The target was an archaeal DUF3892 domain-containing protein: MTDKWADYLISAVKYNEKKYHIIKVRSHEDIGDKVGPSFEESRKTVVSNLKKGKTYCTIIMKEKWTKGAPIKIVQINGKEFIKTYSNNKEEDNLGELQEL

The starting design was an antibody Fv: VH: QVQLKESGPGLVAPSQSLSITCTVSGFSLTSYGVHWVRQPPGKGLEWLGVIDDRGDTVYNSALMSRLSINRDNSKSQVFLKLNSLQTDDTAIYYCARDKPPHPLVIEYWGQGTLVTVSA VL: DIQMTQSPASLSASVGETVTITCRASENVYKRLAWYQHKQGKSPQLLVYNTDKLEEGVPSRFSGSGSGTQFSLKINSLQPEDFGSYYCQHDFGEKPTFGGGTKLEIK

Here is the predicted structure of the unmutated complex.
């Protein structure tokens, strides 16, 4: 089937030292029937793609790539964050991913 | 051949609970989210909530104290429950499938079932 | 929650005319906007998603445009089957909301 989980998939993340801000991620294009080759991209690129209407979700390798949670922009007190779960914390949070 | 079909009670008294079953075919509930939307007579569409492919739910803020959505994947069924009914809960109720990779866009709709809340 | 304001509430037009329906969001929803058609006695049908992407099977006389808080649905050369109600819906964040609808009637 050609149904994608998202336009892009994130398998790993690098946060800043204090862990509240994403520096970069390891992304893959969702090819439909498989996870595409990895590439790194900045937080800025992820946010730009989300604003253009591209979709992202996390993926986790167990026996095979497993779909994680959708990634969204959340506005808190006028600031933008990217998260898989909405809360009131002013921080990026993509859940439990491998650290770059 | 994606199909969704709502089955509800038709007529329900105020203060009671509404239960509607959405039976789906042509897709797996573990691969797609299912939304609930209603339309009161003479009014527009109102989004009620969603249960996603992982089984996580999000509800309309105005209704979340009275509303629950559950599913049984093995029976290909999604359930809507709305408690403490009032007459303004009268509406046609739809279940509908999402459009991956856009989980909040609704692609396929059921036929709808009319629920009337009246004494 | 994000409110969607749709205008006009109703509109009369003749077959062959071109009409435009507008939708305003109370907050920036970027390109995350869909349009639905709802004919009396039938279920709603997706027309456009992500502002300007046509759903498969939807005639090319339908087009969407906009971004941010202002969006439009344009229907070129109206056909008899195009009369009915139209709804915008944002899909930004977690909780989508619909506009109030536009009833398109034959003149």
């Amino acid at each position: 089937m050609t149904d994608k989980w998202a336009d892009y998939l994130i398998s790993a993340v690098k946060y800043n030292e204090k862990k509240y801000h994403i520096i970069k991620v390891r992304s893959h294009e969702d090819i439909g029937d498989k996870v595409g080759p990895s590439f790194e991209e900045s937080r800025k690129t992820v946010v730009s793609n989300l604003k253009k209407g591209k979709t992202y979700c996390t993926i986790i390798m167990k026996e095979k790539w497993t779909k994680g949670a959708p990634i969204k922009i959340v506005q808190i007190n006028g600031k933008e964050f990217i998260k898989t779960y909405s809360n009131n914390k002013e921080e990026d949070n993509l859940g439990e991913l491998q650290e770059l | 051949q994606v199909q969704l079909k709502e089955s509800g009670p038709g007529l329900v008294a105020p203060s009671q609970s509404l239960s509607i079953t959405c039976t789906v075919s042509g897709f797996s509930l573990t691969s797609y989210g299912v939304h609930w939307v209603r339309q009161p007579p003479g009014k527009g569409l109102e989004w009620l909530g969603v249960i996603d492919d992982r089984g996580d739910t999000v509800y309309n803020s105005a209704l979340m104290s009275r509303l629950s959505i559950n599913r049984d994947n093995s029976k290909s069924q999604v359930f809507l429950k709305l408690n403490s009914l009032q007459t303004d809960d009268t509406a046609i109720y739809y279940c509908a499938r999402d459009k991956p990779p856009h989980p909040l866009v609704i692609e396929y709709w059921g036929q709808g079932t009319l629920v009337t809340v009246s004494a | 929650d994000i409110q969607m304001t749709q205008s006009p509430a109703s509109l009369s037009a003749s077959v062959g005319e071109t009409v435009t329906i507008t939708c305003r969001a109370s907050e920036n929803v970027y390109k995350r906007l869909a349009w639905y058609q709802h004919k009396q006695g039938k279920s709603p049908q997706l027309l456009v998603y992500n502002t300007d992407k046509l759903e498969e099977g939807v005639p090319s006389r339908f087009s969407g445009s906009g971004s941010g808080t202002q969006f439009s649905l344009k229907i070129n050369s109206l056909q008899p089957e195009d009369f009915g109600s139209y709804y915008c819906q944002h899909d930004f964040g977690e909780k989508p909301t619909f506009g109030g609808g536009t009833k398109l009637e034959i003149k």

Antibody residues are marked HC (heavy chain) or LC (light chain) and numbered sequentially along each chain. Unmarked residues are the target's.

The site took in the N-terminal loop around D3 and A6, the helix end and following turn from L50 to T55, the stretch from K67 to I73, and E80 and S86. It was rich in lysines, and the Fv began with salt bridges to K67 and K72. All structures and binding outcomes here came from prediction, and nothing was measured. Each candidate was made from the baseline, the best design up to that point.

## Candidate 1

HC Y32F and HC P101I were combined with LC N50K and LC E94I. HC Y32 had hydrogen-bonded to D3, HC P101 had touched A6 and T55, LC N50 had rested on G53, and LC E94 had engaged K72 and S86. In prediction, the variant behaved as a severely compromised binder. It had no reliable pose, and no single change could be blamed.

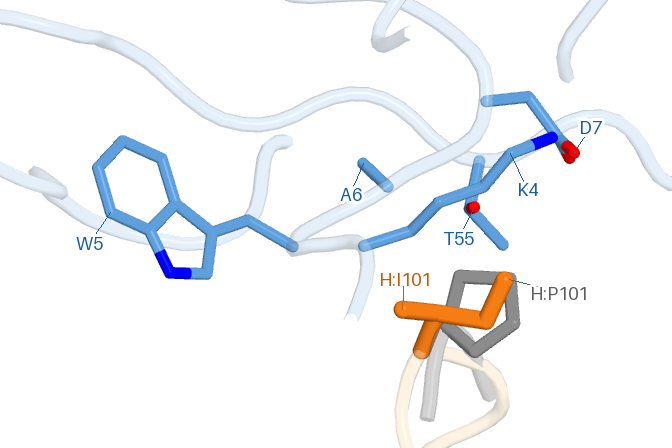
HC P101I near K4, A6 and T55, with the old side chain gray, the new one orange and target residues blue. Dashes in these pictures mark polar contacts in a single prediction; some don't hold up in repeat predictions, and the text doesn't count them.

## Candidate 2

LC R32Q, LC N50M and LC F92L replaced an arginine bonded to the L50 and K54 backbones, an asparagine against G53 and a ring against I73. It seemed from the model that these changes, placed in the baseline, were highly unfavorable to binding. No dependable pose emerged. Arginine suits the exposed carbonyls at a helix end, so its loss may have contributed.

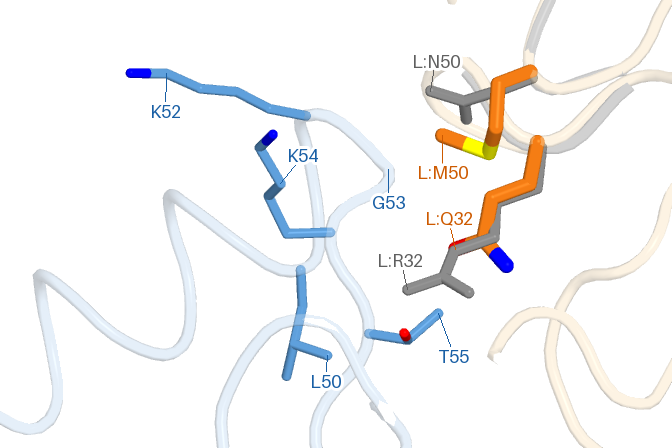
LC R32Q and LC N50M, overlaid on the baseline pose near L50, G53 and K54.

## Candidate 3

HC P101F and LC F92K altered the proline beside A6 and T55 and the ring on I73. Seemingly, the variant's predicted affinity was far lower than the baseline's. Its placement was uncertain, leaving crowding near A6 and a charge against nonpolar I73 as possible causes.

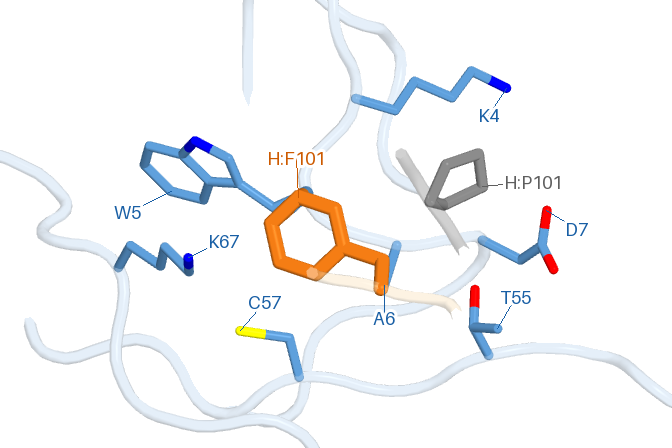
HC P101F among W5, A6, T55 and K67.

## Candidate 4

LC G93Y put a large ring where glycine had made no steady target contact. The variant's affinity was estimated to be lower than the baseline's. No trustworthy pose was available to explain this, though the loop as it then sat may have accommodated the ring poorly.

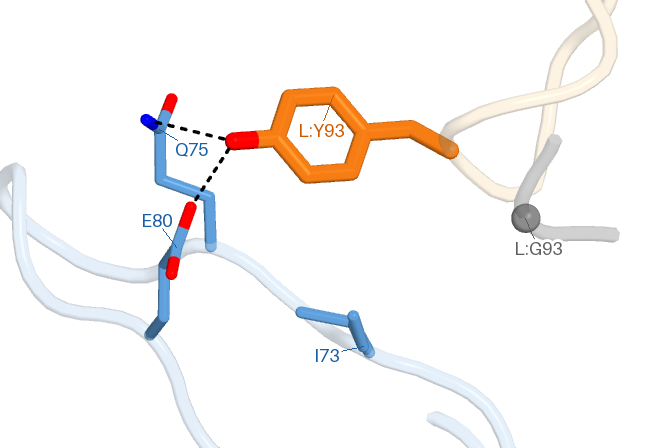
LC G93Y beside I73, Q75 and E80.

## Candidate 5

HC D53N came with LC Y30F and LC F92G. HC D53 had formed the salt bridge to K67, LC Y30 had touched K51 and hydrogen-bonded to E80, and LC F92 had covered I73. The variant was modelled as a much poorer binder, with no settled pose. Removing a charge, a hydroxyl and a ring together probably stripped away too much of the interface.

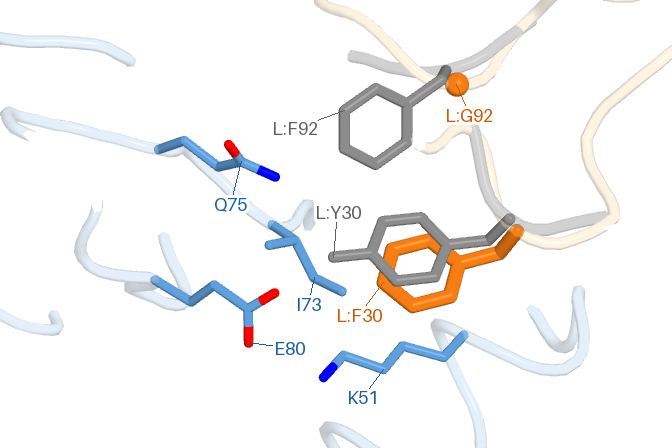
LC Y30F and LC F92G, overlaid on the baseline pose near K51, I73 and E80.

## Candidate 6

LC N50H changed only the asparagine lying against G53. In the baseline, this change appeared strongly unfavorable to predicted binding. The complex could not be placed with confidence. A glycine lets neighbors approach the target's backbone closely, so the space may have suited a small amide better than a ring.

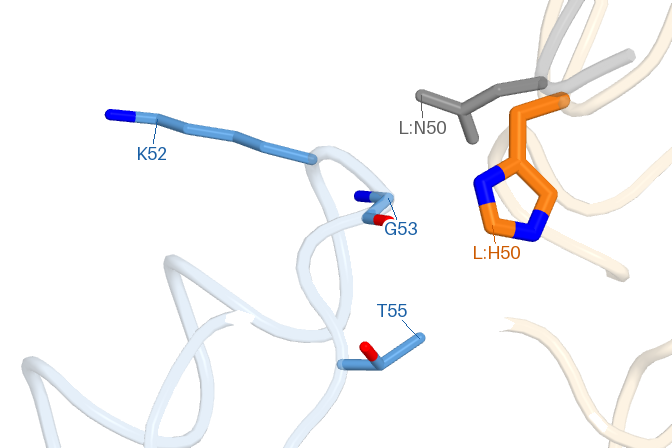
LC N50H next to K52, G53 and T55.

## Candidate 7

LC E94L removed the carboxylate that had paired with K72 and hydrogen-bonded to S86. Compared with the baseline, the variant's computed affinity was seemingly much lower, and its pose was unresolved. Leucine can make neither bond, which suggested that this spot needed a polar, preferably acidic, side chain.

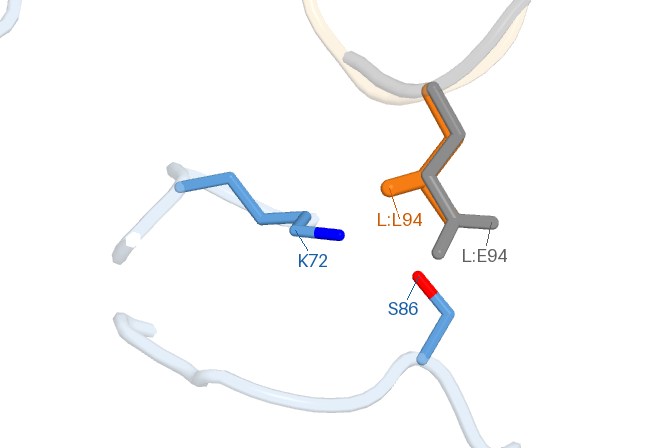
LC E94L, overlaid on the baseline pose beside K72 and S86.

## Candidate 8

LC G93Y was paired with LC E94D, enlarging the glycine that lacked steady contacts and shortening the acid at K72 and S86. Affinity was estimated to be higher than the baseline's, and both changes were carried forward.

The pose shifted. LC Y93 lay against I73 and hydrogen-bonded to Q75 and E80, while LC D94 gave up the salt bridge, kept the S86 bond and touched V74. The HC gained hydrogen bonds to the T84 and S86 backbones and lost those to D3 and T55. Since the tyrosine alone had hurt, the shorter acid probably permitted a pose in which the ring fitted.

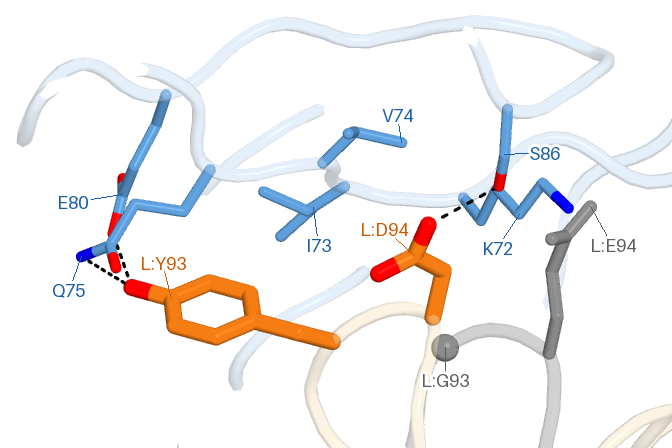
LC G93Y and LC E94D with K72, I73, V74, Q75, E80 and S86.

## Candidate 9

HC R54G, HC D56G and HC V58W were joined by LC N50D. HC R54 had contacted A69, T84 and Y85, and HC D56 had contacted Y85 and S86. HC V58 had only grazed K72 and S86, as LC N50 had K52 and G53. The variant behaved computationally as a badly weakened binder and lacked a credible pose. The glycines may have cost contacts and loosened the loop, but their effect was not isolated.

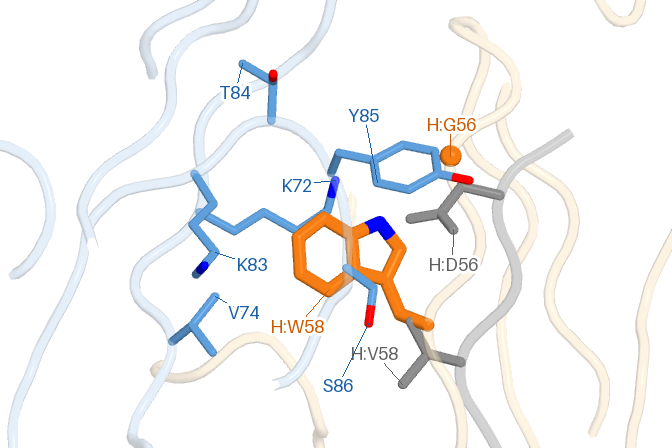
HC V58W and HC D56G near K72, T84, Y85 and S86.

## Candidate 10

The changes were HC G33A, HC D56N, HC P100R and LC K31V. HC G33 and HC P100 had lacked steady contacts, HC D56 had met Y85 and the S86 backbone, and LC K31 had brushed K51 and K52. The set seemed highly favorable to predicted binding, and this candidate became the baseline.

HC R100 hydrogen-bonded to the backbones of D3 and K4, and LC V31 settled against K52. HC N56 stayed on Y85, while HC A33 made no steady contact. Elsewhere, hydrogen bonds formed to T55 and G53, and one to T84 was lost. Anchoring the N-terminal loop and removing a positive charge near target lysines were both plausible contributors.

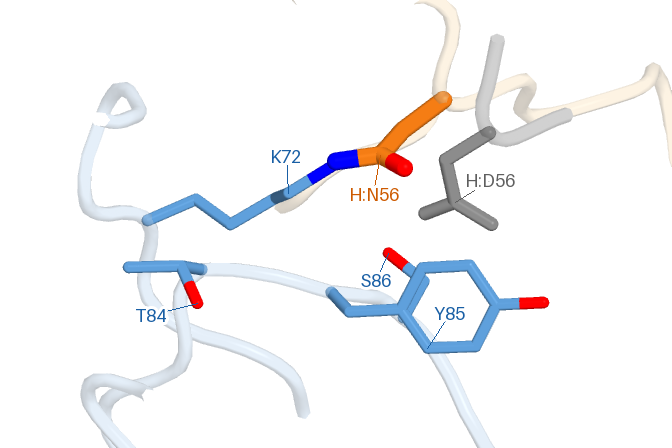
HC D56N beside T84, Y85 and S86.

## Candidate 11

LC F92W enlarged the ring resting on K51 and I73. Seemingly, the variant's modelled affinity was higher than the baseline's, and the change was kept. Tryptophan held both contacts and reached L50. LC R32 gained a hydrogen bond to the K54 backbone, while LC Y30 lost one to K51. The broader ring probably covered this patch of aliphatic side chains more fully.

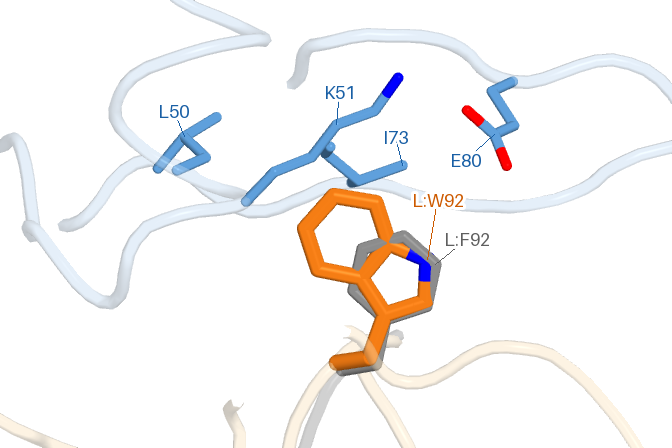
LC F92W with L50, K51 and I73.

## Candidate 12

HC S31D, HC R54I and LC P96L were tried together. Of the old residues, only HC R54 had steadily touched the target, at G68 and A69. Affinity was estimated to be far below the baseline's.

HC I54 retained A69, and the other new residues made no steady contact. Despite gains that included a salt bridge from LC D94 to K72, LC R32 lost its bonds to the L50 and K54 backbones, and LC N50 left G53. That looser hold on the helix end may explain the drop, though which change caused it was unclear.

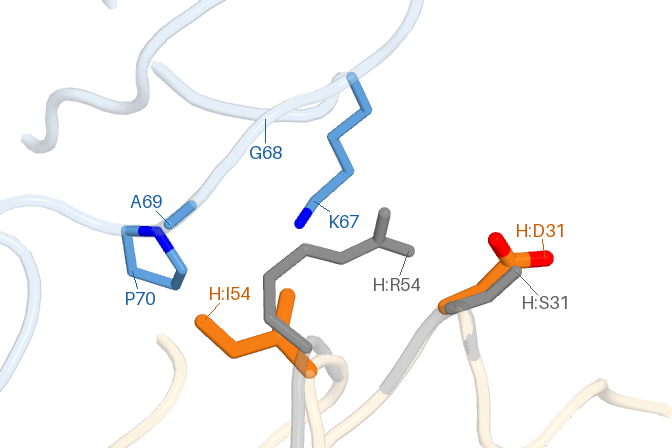
HC R54I and HC S31D, shown with K67, G68, A69 and P70.

## Candidate 13

HC N56L, HC P101V and LC Y30W replaced an asparagine at T84 and Y85, a proline at K4, A6 and T55, and a tyrosine at K51. In prediction, the variant behaved as a binder roughly equivalent to the baseline, and it was not adopted.

HC L56 still touched Y85, HC V101 kept the proline's packing and backbone bond, and LC W30 stayed on K51. The hydrogen bond to T84 passed to HC R54. The replacements apparently did much the same work as the originals.

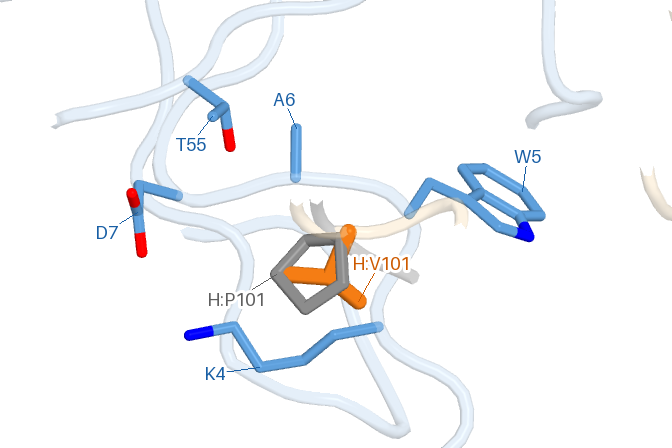
HC P101V near K4, A6 and T55.

## Candidate 14

HC D52E, HC R54I and HC V105I were combined. HC D52 had only skimmed P70, K72 and T84, HC R54 had lain on G68 and A69, and HC V105 had made no steady contact. It seemed that the set was favorable to computed binding, and it entered the baseline.

HC E52 packed against P70 and formed a salt bridge with K72, HC I54 kept A69, and HC I105 found no steady partner. HC D53 also gained packing on K67, as did HC V58 on S86. Glutamate's extra reach was a likely contributor, although it was never tested alone.

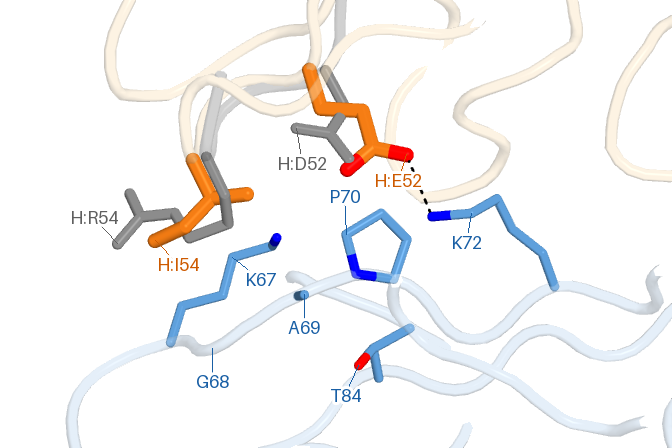
HC R54I and HC D52E with K67, A69, P70 and K72.

## Candidate 15

HC R100Y replaced the arginine that had bonded to the D3 and K4 backbones and leaned on D3 and W5. The variant's predicted affinity was seemingly lower, so the baseline stood. Tyrosine kept the K4 bond and touched K4 and W5 but lost D3, and other HC residues lost packing on K67, P70 and S86. Arginine's several hydrogen-bond donors probably spanned this backbone better than a lone hydroxyl.

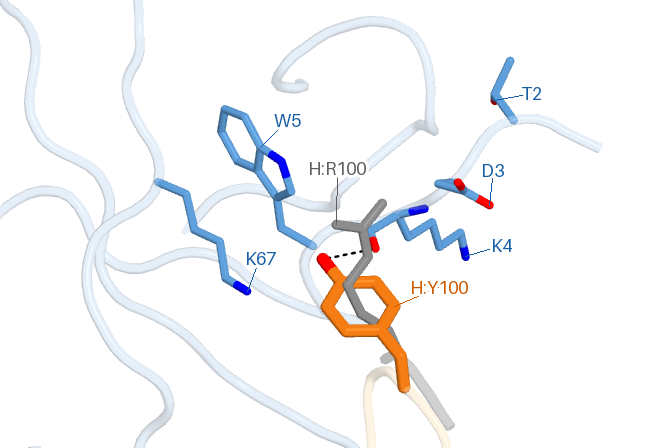
HC R100Y beside D3, K4 and W5.

## The resulting design

Candidate 14 was the best overall and was predicted to bind far better than the start. It carried G33A, D52E, R54I, D56N, P100R and V105I in the HC, and K31V, F92W, G93Y and E94D in the LC.

Its sequences were: VH: QVQLKESGPGLVAPSQSLSITCTVSGFSLTSYAVHWVRQPPGKGLEWLGVIEDIGNTVYNSALMSRLSINRDNSKSQVFLKLNSLQTDDTAIYYCARDKRPHPLIIEYWGQGTLVTVSA VL: DIQMTQSPASLSASVGETVTITCRASENVYVRLAWYQHKQGKSPQLLVYNTDKLEEGVPSRFSGSGSGTQFSLKINSLQPEDFGSYYCQHDWYDKPTFGGGTKLEIK

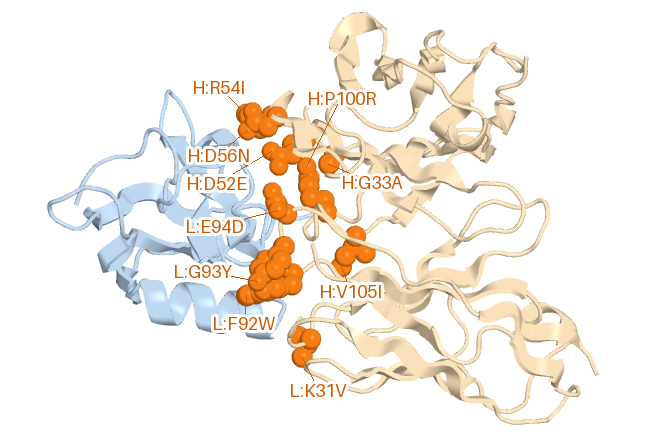
The whole final complex, with the target pale blue, the binder pale orange and side chains that differ from the start as orange spheres.

## What the predictions favored

On the LC, the predictions favored a broad aromatic at LC 92 over L50, K51 and I73. They favored tyrosine at LC 93, facing Q75 and E80, when the short acid LC D94 accompanied it. LC R32 and the small amide LC N50 held the backbone around the helix end.

On the HC, they favored arginine at HC 100 for the D3 and K4 backbone. The best design also set the acids HC E52 and HC D53 against K72 and K67, though that evidence came from combined changes. HC 56, HC 101 and LC 30 jointly tolerated replacements that preserved their packing.

The predictions argued against histidine at LC 50, leucine at LC 94 and tyrosine at HC 100. Less directly, they disfavored removing the ring at LC 92 or disturbing the backbone bonds made by LC R32.